Scientist: The target is a bacterial DUF1841 family protein: MDQYNPERAPEPESWLELDEQERTHLIETWHRVARIKLPNVKVHAVLHAIVENQLALDLDPVVRAMDRLMKEGLTRHDAIHAIGSVVAGHLFDILQANQNDDAGASQAHYYAAVERLTAASWRSGEP

The starting nanobody, numbered sequentially like the target, is: EVQLQASGGGFVQPGGSLRLSCAASGATLSSYSMGWFRQAPGKEREFVSAIYSGILVTHYYADSVKGRFTISRDNSKNTVYLQMNSLRAEDTATYYCAWGKYVTRGGRADYWGQGTQVTVSS

Every structure and binding outcome here comes from computation rather than measurement.

What happens on changing the binder's tyrosine 102 to phenylalanine?

Colleague: Tyr102, in CDR3, rests against target Leu16 and Glu17 and hydrogen-bonds to Glu17. The substitution is predicted to stabilize the complex, giving the best design so far. Phe102 keeps the packing without that bond. Elsewhere, binder Arg105 and Arg108 gain salt bridges to target Asp60 and Glu13, and binder Val57 gains a backbone hydrogen bond to target Gln107. Removing the hydroxyl may let the loops settle better.

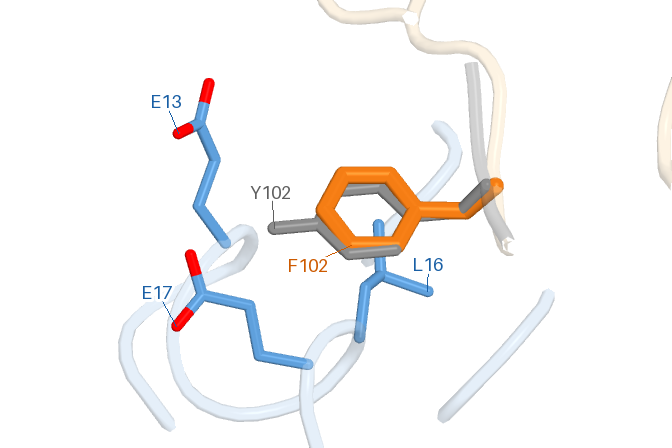
Tyrosine 102 to phenylalanine, with the old side chain gray, the new one orange, and target Glu13, Leu16 and Glu17 blue. Dashes in these pictures mark polar contacts in a single prediction; the text follows the consensus of the predictions, so the two can differ.

Scientist: What about tyrosine 52 to isoleucine?

Colleague: This CDR2 tyrosine lies against target Leu57 and Leu59. The mutant is predicted to destabilize the complex greatly. Ile52 reaches only Leu57, suggesting that a short, branched chain cannot cover the same hydrophobic surface.

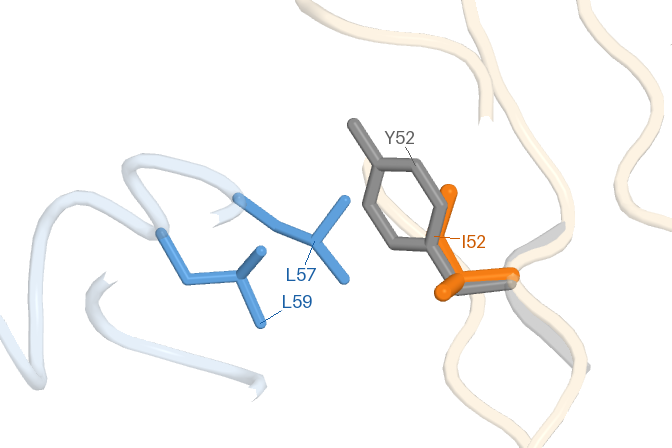
Tyrosine 52 to isoleucine, beside target Leu57 and Leu59.

Scientist: And arginine 108 to glutamine?

Colleague: Arg108, in CDR3, forms salt bridges with target Glu13 and Glu17. Severe destabilization is predicted, and no reliable binding arrangement emerges. Neutral glutamine probably cannot replace a positive charge beside these acids.

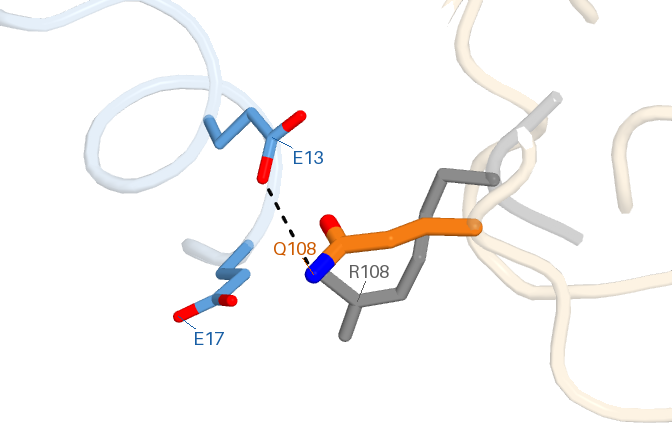
Arginine 108 to glutamine, with target Glu13 and Glu17.

Scientist: How does lysine 101 to arginine fare?

Colleague: Lys101, also in CDR3, touches target Glu17, hydrogen-bonds to its backbone and pairs with Asp19. Arginine is predicted to destabilize the complex. It keeps the hydrogen bond but loses the packing and salt bridge, so its broader charged tip may fit less well.

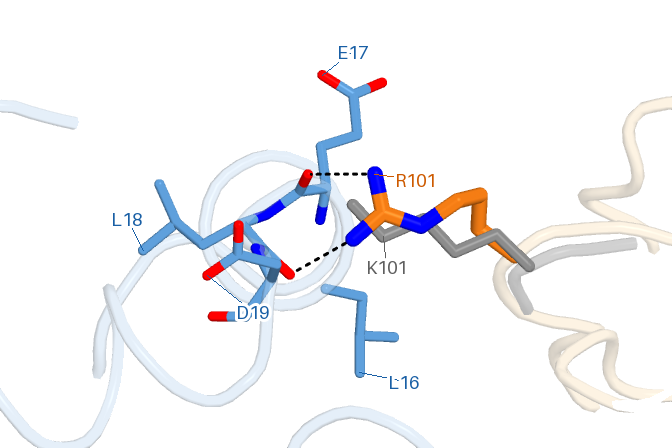
Lysine 101 to arginine, along target Leu16 through Asp19.

Scientist: Suppose lysine 101 to phenylalanine comes with phenylalanine 102 to histidine?

Colleague: Lys101 engages target Glu17 and Asp19, while Phe102 covers target Leu16 and Glu17. Together the substitutions are predicted to destabilize the complex greatly, leaving the binder's placement uncertain. Losing the charge is a plausible cause, but neither substitution is isolated.

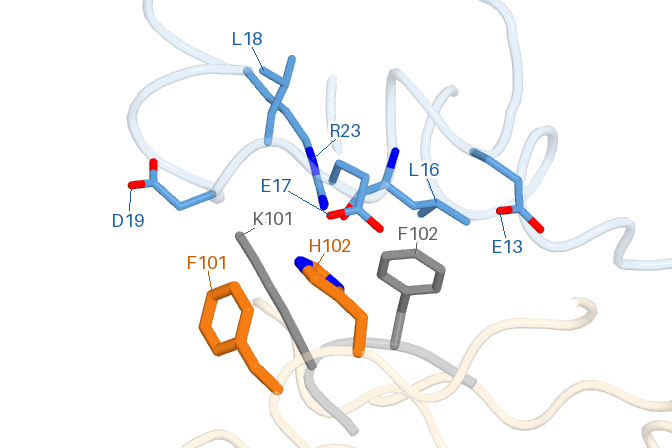
Lysine 101 to phenylalanine and phenylalanine 102 to histidine, near target Leu16, Glu17 and Asp19.

Scientist: What does histidine 59 to serine do?

Colleague: His59, in CDR2, makes backbone hydrogen bonds to target Gln107 and Tyr111. Predicted stability is about unchanged, and histidine stays. Serine preserves these bonds, presumably because they depend little on the side chain.

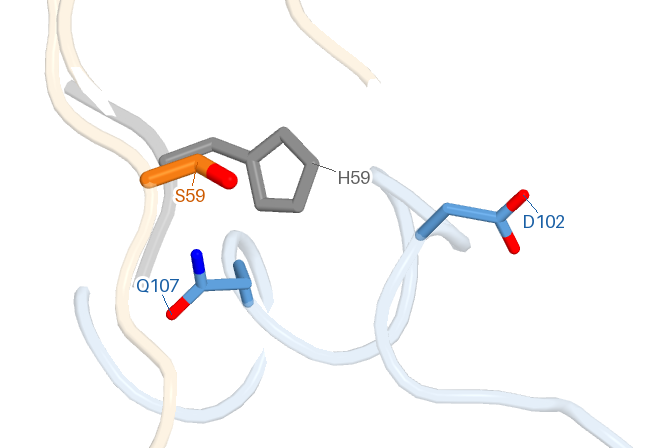
Histidine 59 to serine, with target Asp102 and Gln107.

Scientist: And phenylalanine 102 to methionine?

Colleague: The ring sits against target Leu16 and Glu17. Replacing it is predicted to destabilize the complex. Met102 touches only Leu16, and binder Lys101 loses its salt bridge to target Asp19. A flexible chain may support this loop less well than a ring.

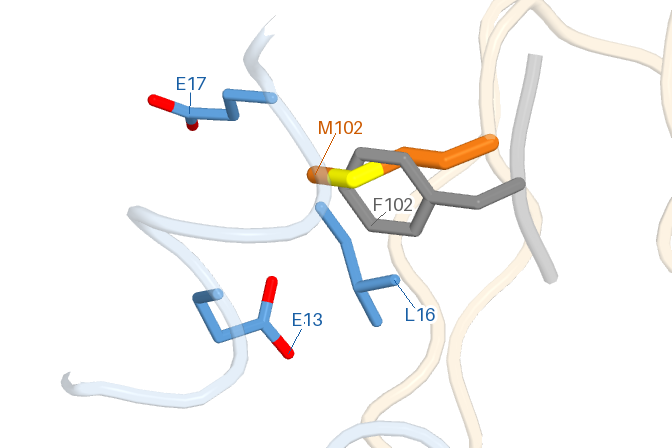
Phenylalanine 102 to methionine, near target Glu13, Leu16 and Glu17.

Scientist: What about tyrosine 52 to glutamate with glycine 54 to valine?

Colleague: In CDR2, Tyr52 meets target Leu57 and Leu59, and Gly54 grazes target Glu20. This mutant is predicted to destabilize the complex severely, and its contacts cannot be modelled reliably. Glutamate may suit the leucines poorly, or valine may crowd the loop.

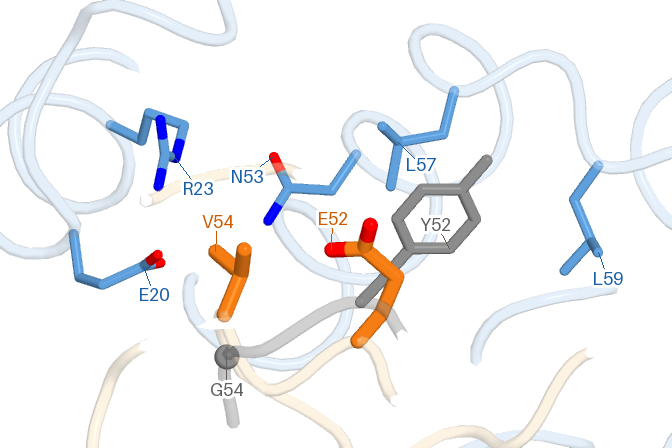
Tyrosine 52 to glutamate and glycine 54 to valine, near target Glu20, Asn53, Leu57 and Leu59.

Scientist: And tyrosine 52 to phenylalanine with leucine 56 to methionine?

Colleague: Tyr52 contacts those same leucines, while Leu56, also in CDR2, nestles against target Ile50, His90 and Leu91. The pair is predicted to stabilize the complex and joins Phe102 in the best design so far. Phe52 meets target Leu16, Asn53 and Leu57, and Met56 adds target Tyr110 to leucine's contacts. Binder Ile55 gains a backbone hydrogen bond to target Glu20. Broader packing probably helps, though neither substitution can be credited alone.

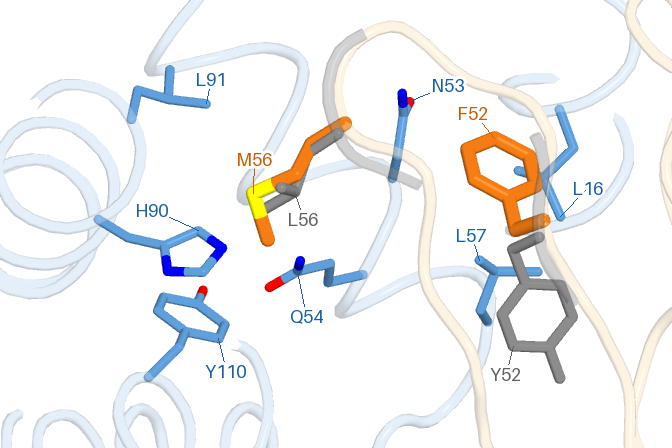
Tyrosine 52 to phenylalanine and leucine 56 to methionine, with target Leu16, Asn53, Leu57, His90, Leu91 and Tyr110.

Scientist: What follows from isoleucine 55 to proline?

Colleague: Besides that backbone bond, Ile55 touches target Glu20, Val46 and Ile50. Proline is predicted to destabilize the complex. The bond and the Val46 contact disappear, as do the links from binder Val57 to target Gln107 and binder Arg105 to target Asp60. Proline's constrained backbone may shift how the binder sits.

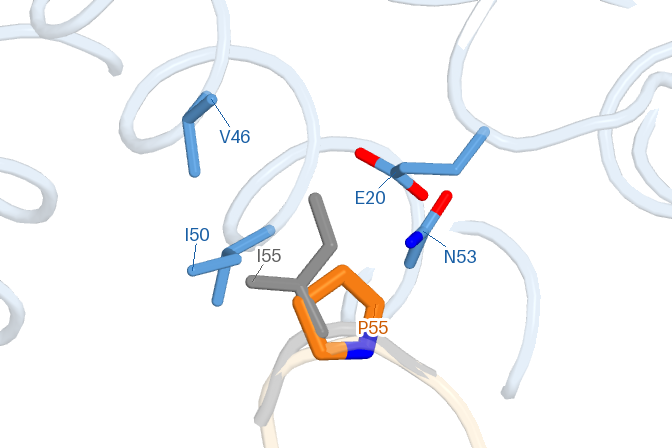
Isoleucine 55 to proline, among target Glu20, Val46, Ile50 and Asn53.

Scientist: How about arginine 105 to lysine?

Colleague: Arg105, in CDR3, leans on target Asp58 and forms a salt bridge with Asp60. Lysine is predicted to stabilize the complex and is carried forward. It keeps these interactions and adds a hydrogen bond to the Asp58 backbone, perhaps because its compact tip fits this acidic loop better.

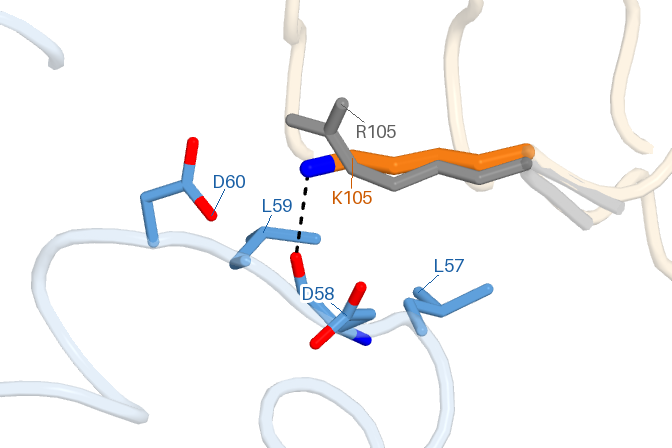
Arginine 105 to lysine, along target Leu57 through Asp60.

Scientist: And glycine 54 to glutamate with phenylalanine 102 to tyrosine?

Colleague: Gly54 scarcely reaches target Glu20, and Phe102 now contacts target Glu13, Leu16 and Glu17. The pair is predicted to leave stability about the same and is not kept. Glu54 touches target Asn53, Tyr102 hydrogen-bonds to Glu17 but leaves Glu13, and binder Phe52 loses Leu16 and Asn53. Gains and losses may cancel.

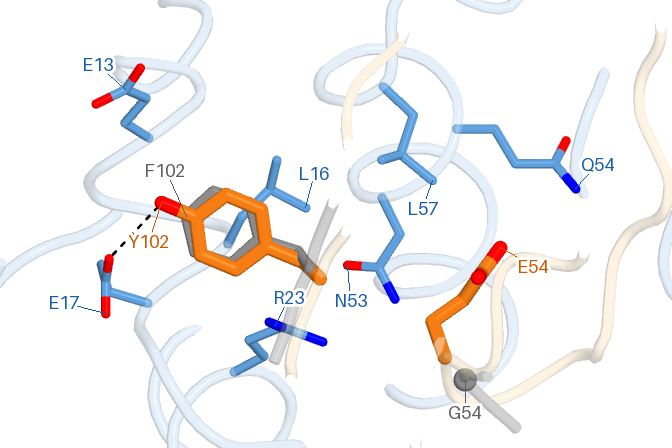
Glycine 54 to glutamate and phenylalanine 102 to tyrosine, near target Glu13, Leu16, Glu17 and Asn53.

Scientist: What about threonine 104 to glutamine?

Colleague: Thr104, in CDR3, only brushes target Glu13 and Leu16. The substitution is predicted to destabilize the complex greatly. Gln104 skims target Pro12 and Glu13, and binder Arg108 loses its packing against Glu13. These small differences do not explain so large an effect.

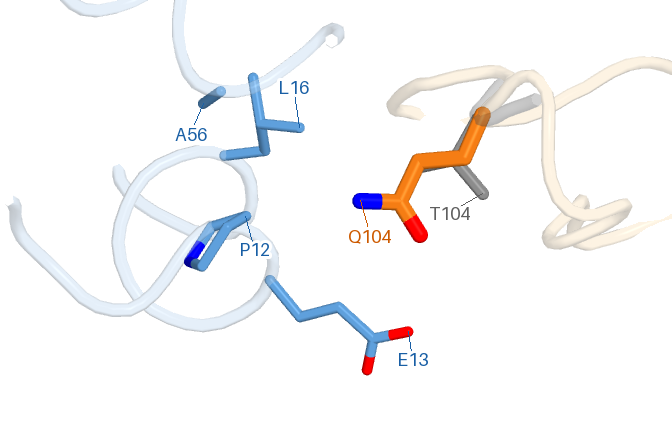
Threonine 104 to glutamine, with target Pro12, Glu13, Leu16 and Ala56.

Scientist: And isoleucine 55 to valine?

Colleague: Ile55 lies against target Glu20, Val46 and Ile50, with its backbone bonded to Glu20. Essentially no change in stability is predicted, so isoleucine remains. Valine gives up the bond and Val46, as proline does, suggesting that those losses alone do not explain proline's penalty.

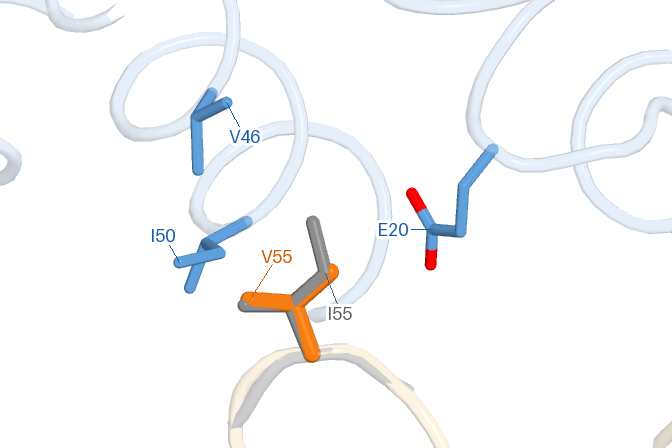
Isoleucine 55 to valine, beside target Glu20, Val46 and Ile50.

Scientist: What happens with isoleucine 55 to histidine plus phenylalanine 102 to lysine?

Colleague: Ile55 has those same contacts, and Phe102 covers target Glu13, Leu16 and Glu17. This mutant is predicted to destabilize the complex greatly. His55 retains isoleucine's contacts, while Lys102 gains a salt bridge and hydrogen bond with Glu17 but leaves Glu13 and Leu16. The binder also loses backbone bonds from Val57 to target Gln107 and from His59 to target Tyr111. Lost ring packing may outweigh the new charge pairing, though histidine could contribute.

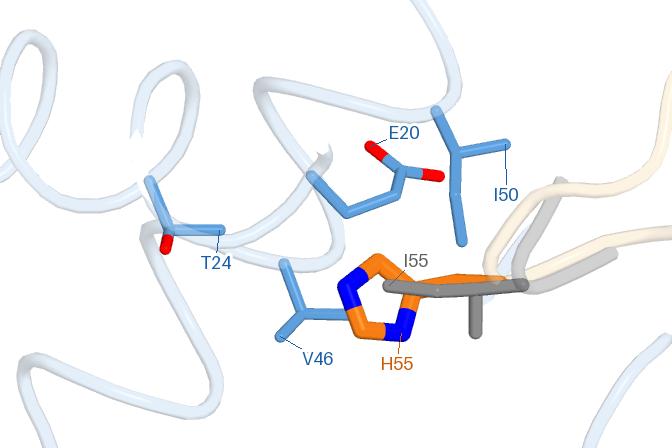
Isoleucine 55 to histidine, with target Glu20, Thr24, Val46 and Ile50.

Scientist: Which design is best overall?

Colleague: The one carrying Phe52, Met56, Phe102 and Lys105. Its complex is predicted to be far more stable than the starting one, with moderate confidence in the modelled interface.

Its sequence is: EVQLQASGGGFVQPGGSLRLSCAASGATLSSYSMGWFRQAPGKEREFVSAIFSGIMVTHYYADSVKGRFTISRDNSKNTVYLQMNSLRAEDTATYYCAWGKFVTKGGRADYWGQGTQVTVSS

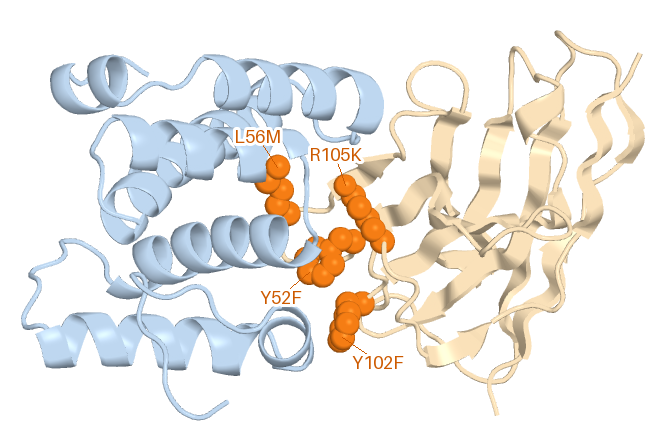
The final complex, with the target pale blue, the binder pale orange and side chains that differ from the start as orange spheres.

Scientist: What does this target want from a binder?

Colleague: The predictions favor positive CDR3 side chains facing the target's acids: Lys101 at Asp19, Lys105 at Asp58 and Asp60, and Arg108 at Glu13 and Glu17. Shape seems to matter too, since lysine beats arginine at 101 and 105.

They also favor phenylalanine at binder position 102, over target Leu16, and hydrophobic packing from CDR2, where Phe52 and Met56 together reach target Ile50, Leu57, Leu91 and Tyr110. Binder position 55 accepts isoleucine or valine, and position 59, bonding through its backbone, accepts histidine or serine.

In the binder, they disfavor replacing the rings at 52 and 102 with nonaromatic chains, removing the charge at 108, placing proline at 55, and enlarging Thr104 to glutamine, however lightly that threonine touches the target.